Biochemist: The target is an aldehyde-activating protein from Alphaproteobacteria: MSEVTHRGSCNCGQVRFEIEGKLGKFGFCHCTTCRKASGTAFTANASVKRARVRFLTGEEAISRYESSPGVFRCFCSNCGSPIYKEKAEMPDTIRIRLGILDTPVGAKPLAHAFWGEKADWYDLKGDMPAYEDWAPVLKDEVEE

The starting nanobody is: EVQLVESGGGLVQAGGSLRLSCVASGIDISNDWMAWYRQPPGNERDWVATIYRSTLAYADSVKGRFTVSRDNAKNTLYLQMNSLEPEDTATYYCWDANHNIWGQGTLVTVSS

The predicted pose of the binder on its target:
Amino acid sequence: MSEVTHRGSCNCGQVRFEIEGKLGKFGFCHCTTCRKASGTAFTANASVKRARVRFLTGEEAISRYESSPGVFRCFCSNCGSPIYKEKAEMPDTIRIRLGILDTPVGAKPLAHAFWGEKADWYDLKGDMPAYEDWAPVLKDEVEE
Amino acid sequence: EVQLVESGGGLVQAGGSLRLSCVASGIDISNDWMAWYRQPPGNERDWVATIYRSTLAYADSVKGRFTVSRDNAKNTLYLQMNSLEPEDTATYYCWDANHNIWGQGTLVTVSS
Repeated sequence: MSEVTHRGSCNCGQVRFEIEGKLGKFGFCHCTTCRKASGTAFTANASVKRARVRFLTGEEAISRYESSPGVFRCFCSNCGSPIYKEKAEMPDTIRIRLGILDTPVGAKPLAHAFWGEKADWYDLKGDMPAYEDWAPVLKDEVEE
Repeated sequence: EVQLVESGGGLVQAGGSLRLSCVASGIDISNDWMAWYRQPPGNERDWVATIYRSTLAYADSVKGRFTVSRDNAKNTLYLQMNSLEPEDTATYYCWDANHNIWGQGTLVTVSS
């Protein structure tokens, strides 16, 4: 009960990692950059302390694309799987792509961010709060 | 043994300057995410600056006054602190994110 370990991997299996402890709060980001980075209608990412992430294999295979000043989108160089996003202004935190986790997330999304940029072809149902900018409930805090 | 060792702290008058050094041994920091943090007395550790290759970032409170840099030949990270204010008083730590290693810190005291 006191410990949780998440595992994740890229599609080709070269990048494998563990995350110690619970994942942070998450939601859906609909901004244009997130849609292009995922190739779908939105991204879902969990904020975690970098110190909690241990790469078992393949850290050297991760490539980085600077999508805006100081913001890097990190992906497997072999298969293209997105792994995480990192910011120079928050060096102790990374945002793990939920879609590459091999273990259950164990939480539900809290909000939509950048709702005004959402894709026109996918209709998400539900009553989650939707924000035009960053959602306040999704600030980069990590559960201990 | 892998270590980061900070130096260059001390007592300085408001408006003054200091340059902090962080010497790495046992690892090569030239391609690592490196950062400076500071812990004011009785407070939590706050982010100050980051360097990764050519990318630099600064906390709003230090922009324009502090400059982070790295000398790869000396395996050393620097923080140049200009126009110091009493609010800059803190213990300053360097951090290697890739190896998750902290230095033991160097104290900076800014007197008014």

How does it sit?

Structural biologist: Numbering sequentially along each chain, binder Trp33, Tyr52 and Thr55 gather around target Phe72. Binder Thr50 hydrogen-bonds to target Ala88's backbone, while binder Tyr37, Trp47 and Trp95 cover target Pro91. All structures and binding changes here are predicted, not measured. Each trial modifies the reference, the best binder so far.

Biochemist: Is tyrosine 52 to lysine, with alanine 97 to valine, predicted to be the better binder?

Structural biologist: No, predicted far worse, with no reliable pose. In CDR2, Tyr52 lay against target Arg64 and Phe72; lysine might repel that arginine. But CDR3's Ala97, grazing target Arg50 and Pro91, changes too.

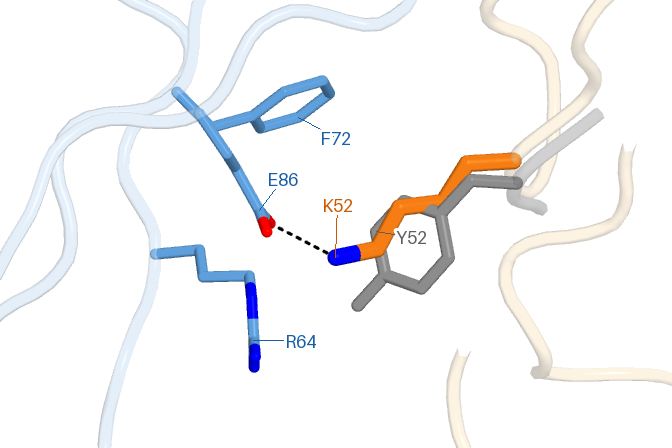
Tyrosine 52 to lysine near target Arg64 and Phe72, with old side chains gray, new orange and target residues blue. Throughout, dashed lines are the polar contacts of just the one model drawn; some don't hold up in repeat predictions, and the text doesn't count them.

Biochemist: Is threonine 55 to isoleucine predicted to bind more strongly?

Structural biologist: No, it appears comparable. Both side chains meet target Phe72, so the hydroxyl seems dispensable at this stage.

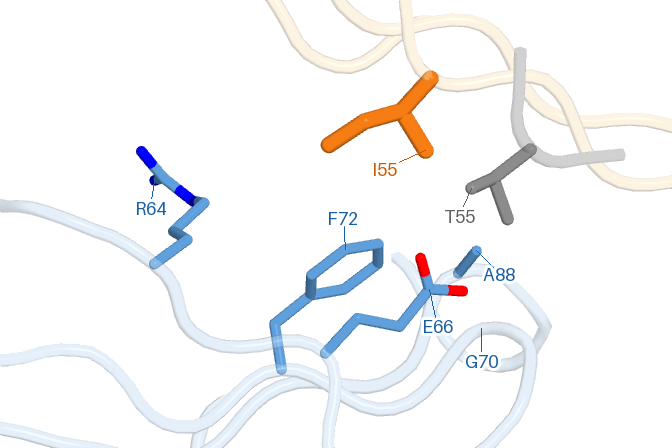
Threonine 55 to isoleucine near target Glu66 and Phe72.

Biochemist: Should threonine 50 to valine, with alanine 57 to serine, count as gaining binding?

Structural biologist: No, it is predicted to lose heavily, and its placement is uncertain. Both CDR2 residues touched target Ala88. Valine cannot make threonine's hydrogen bond, and serine adds polarity; either could matter.

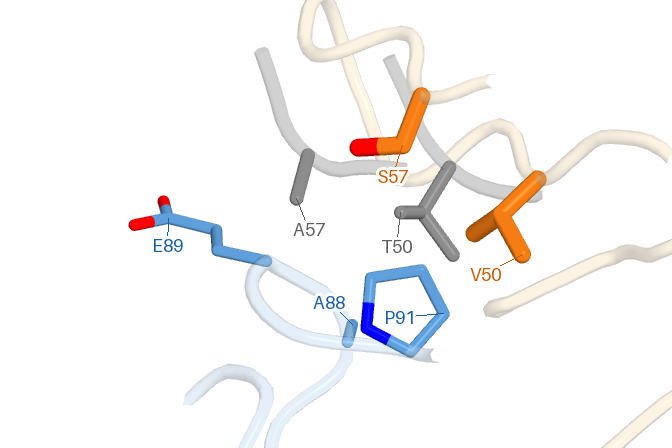
Threonine 50 to valine and alanine 57 to serine near target Ala88.

Biochemist: Is binding enhanced by tryptophan 33 to serine with tyrosine 52 to glutamate?

Structural biologist: No, predicted greatly diminished, without a convincing pose. CDR1's Trp33 spanned target Phe72, Glu86, Lys87 and Ala88. Losing both rings plausibly strips too much nonpolar surface.

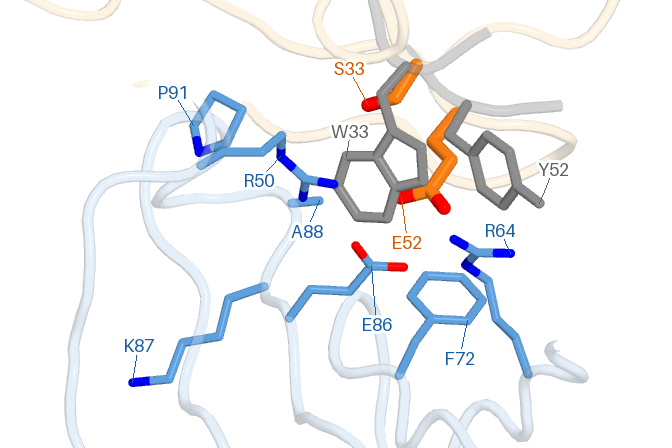
Tryptophan 33 to serine and tyrosine 52 to glutamate, overlaid on the earlier pose near target Phe72.

Biochemist: Does tryptophan 33 to tyrosine, with threonine 55 to glycine, predict a better binder?

Structural biologist: No, far worse, with no dependable placement. Both original residues touched target Phe72, and shrinking them may leave it poorly covered.

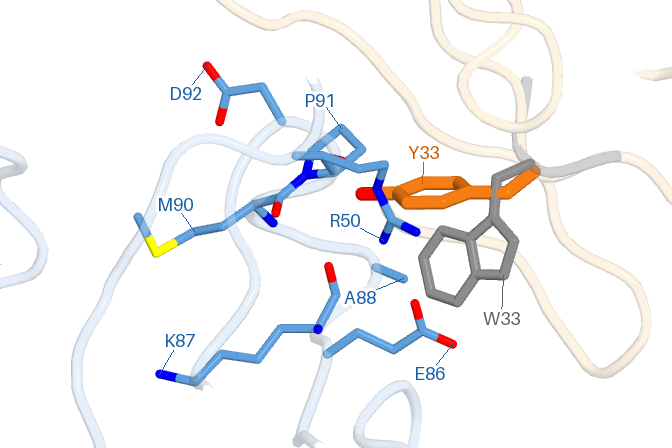
Tryptophan 33 to tyrosine, overlaid on the earlier pose near target Glu86 and Ala88.

Biochemist: Is tryptophan 33 to methionine, with asparagine 98 to tryptophan, expected to bind more strongly?

Structural biologist: Yes, it appears to, and becomes the reference. Flexible Met33 keeps target Phe72 and Glu86, trading Lys87 and Ala88 for Pro91. CDR3's Asn98 had no lasting contact; Trp98 meets target Arg64 and hydrogen-bonds to Glu86. Binder Thr55 also gains a hydrogen bond to target Glu66. The replacements' contributions cannot be separated.

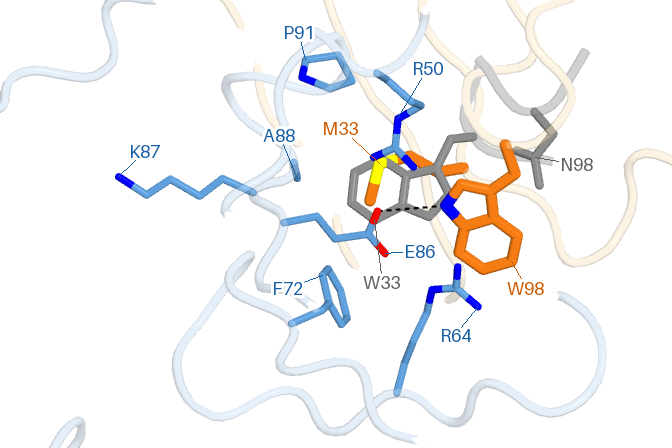
Tryptophan 33 to methionine and asparagine 98 to tryptophan near target Arg64 and Glu86.

Biochemist: Does alanine 97 to glycine, with asparagine 100 to tyrosine, gain binding?

Structural biologist: No, a large predicted loss, with no trustworthy pose. Ala97 rested against target Arg50, and Asn100 brushed target Ala51. Glycine may loosen CDR3, or tyrosine crowd it.

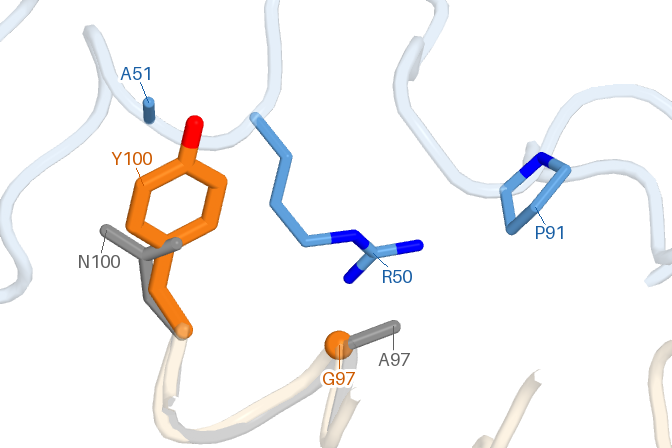
Alanine 97 to glycine and asparagine 100 to tyrosine near target Arg50 and Ala51.

Biochemist: Is binding enhanced by threonine 50 to arginine with asparagine 100 to tyrosine?

Structural biologist: No, predicted sharply diminished, again without a settled pose. Arginine may be too long for threonine's place against target Ala88, though Tyr100, shared with the previous trial, is also suspect.

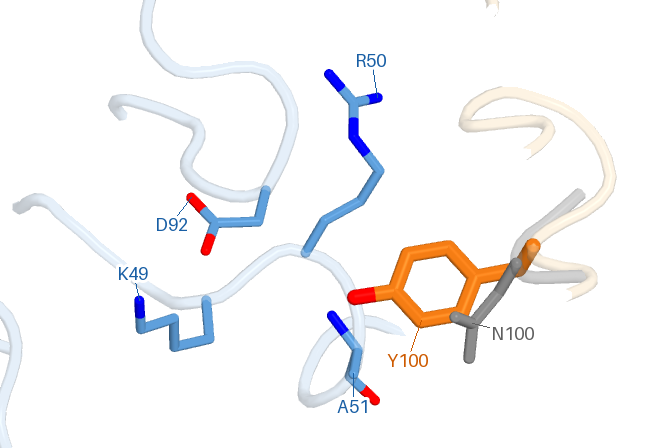
Asparagine 100 to tyrosine, overlaid on the earlier pose near target Arg50 and Ala51.

Biochemist: Is alanine 57 to serine alone predicted to be better?

Structural biologist: No, far worse. Alanine touched target Ala88 and Glu89; serine keeps only Ala88. Burying a hydroxyl may be costly, though the contacts hardly explain so large a drop.

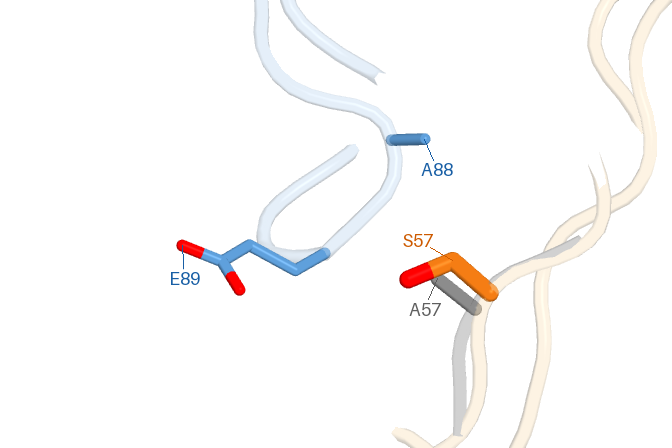
Alanine 57 to serine beside target Ala88 and Glu89.

Biochemist: Is threonine 55 to serine, with alanine 57 to tyrosine, predicted to bind more strongly?

Structural biologist: No, it appears to bind more weakly. Ser55 loses target Phe72 and the hydrogen bond to Glu66. Tyr57 takes over both and reaches target Gly70, but leaves Glu89. The new contacts apparently do not compensate.

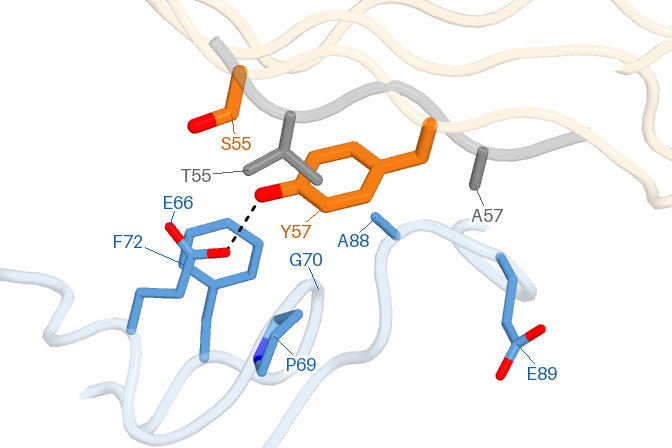
Threonine 55 to serine and alanine 57 to tyrosine near target Glu66 and Phe72.

Biochemist: Should tryptophan 95 to aspartate, with asparagine 100 to arginine, count as gaining binding?

Structural biologist: No, it loses greatly in the prediction. CDR3's Trp95 covered target Arg50, Pro91 and Asp92; aspartate holds none of them. Arg100 settles against target Ala51, probably a poor exchange for the ring.

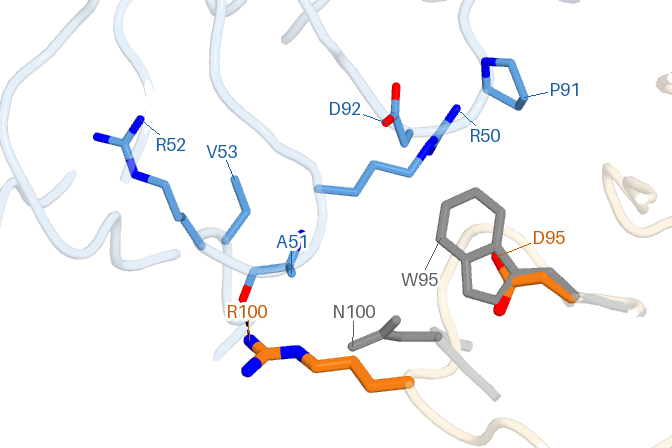
Tryptophan 95 to aspartate and asparagine 100 to arginine near target Ala51 and Pro91.

Biochemist: Is binding enhanced by alanine 57 to glycine?

Structural biologist: No, predicted much diminished, with no credible pose. The methyl against target Ala88 and Glu89 is gone. Alongside the serine result, this suggests a close, nonpolar fit.

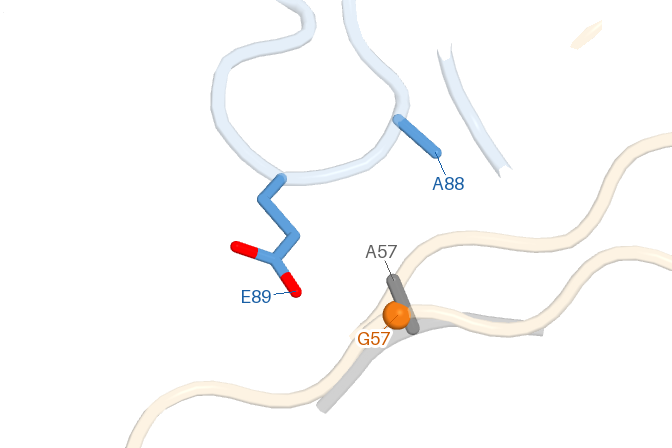
Alanine 57 to glycine beside target Ala88 and Glu89.

Biochemist: Is tyrosine 52 to phenylalanine, with arginine 53 to tyrosine, predicted to be the better binder?

Structural biologist: No, predicted worse. Phe52 retains target Arg64 and Phe72, while Tyr53 loses arginine's slight contact with target Arg64. The contacts say little about why.

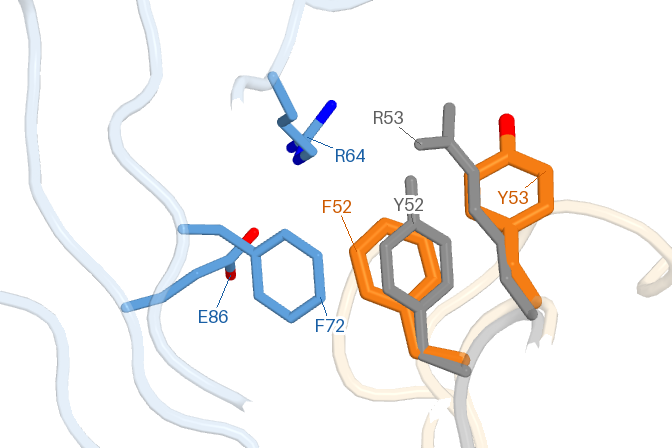
Tyrosine 52 to phenylalanine and arginine 53 to tyrosine near target Arg64 and Phe72.

Biochemist: Is isoleucine 29 to asparagine, with tyrosine 52 to valine, expected to bind more strongly?

Structural biologist: Yes, it appears stronger and becomes the reference. Val52 keeps target Phe72 but releases Arg64, and binder Arg53 forms a salt bridge with target Glu66. The smaller valine may let CDR2 settle. Position 29, in CDR1, makes no sustained contact either way, but could act indirectly.

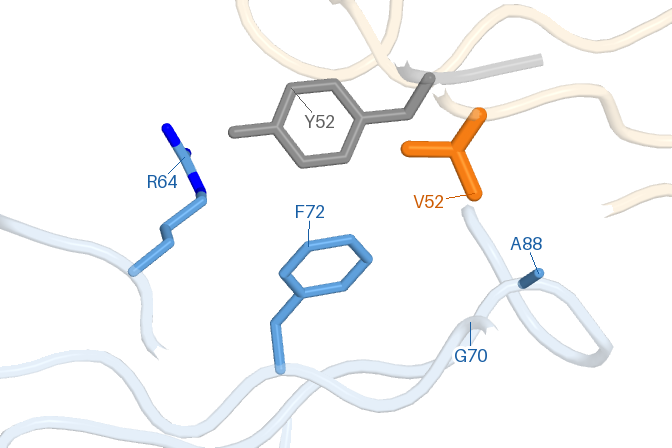
Tyrosine 52 to valine near target Arg64 and Phe72.

Biochemist: Does aspartate 32 to glycine gain binding?

Structural biologist: Yes, a predicted gain, and it is carried forward. Asp32 had no persistent contact, and Gly32 only skims target Arg64. Binder Asp28 now makes a backbone hydrogen bond to target Glu59 despite their like charges, while binder Met33 leaves target Phe72 and Ala88. Glycine may free CDR1 to reposition.

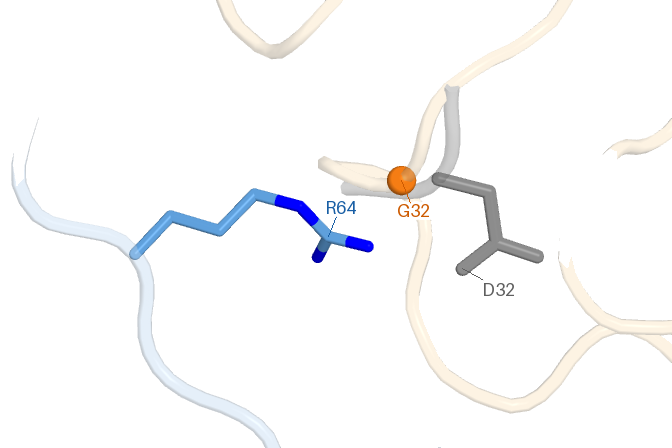
Aspartate 32 to glycine near target Arg64, with the old binder overlaid on the new pose.

Biochemist: Which design is best overall?

Structural biologist: That one, predicted far better than the start, with a confident interface. It carries Asn29, Gly32, Met33, Val52 and Trp98: EVQLVESGGGLVQAGGSLRLSCVASGIDNSNGMMAWYRQPPGNERDWVATIVRSTLAYADSVKGRFTVSRDNAKNTLYLQMNSLEPEDTATYYCWDAWHNIWGQGTLVTVSS

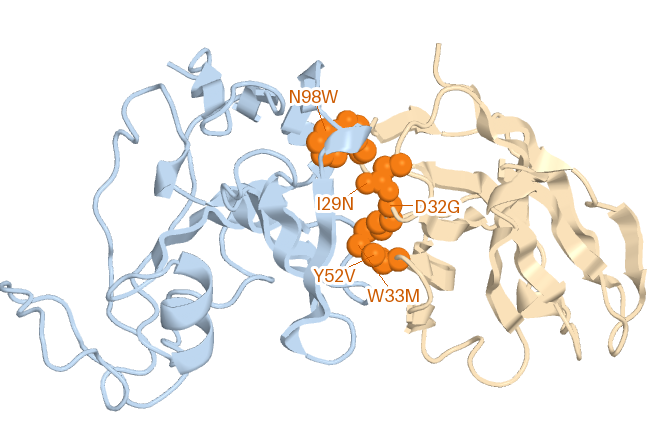
The final complex, target pale blue and binder pale orange, with changed side chains as orange spheres.

Biochemist: What does this target want from a binder?

Structural biologist: The predictions favor nonpolar cover for target Pro91 from binder Met33, Trp47 and Trp95, and compact side chains against target Phe72 from binder Val52 and Thr55. Beside target Ala88, they favor the binder's hydrogen-bonding Thr50 and, most clearly, Ala57. Binder Arg53 and Thr55 supply polar partners for target Glu66.

The final model also favors flexible glycine at binder position 32. Binder Asn29 now hydrogen-bonds to the backbone of target Glu59 and Ile62, and binder Trp98 lies instead against target Phe55, Ile62 and Tyr84, although neither replacement is tested alone.

The predictions argue against serine or glycine at binder position 57. More tentatively, since these come in pairs, they disfavor charge at 52 or 95, replacing Thr50, and tyrosine at 100.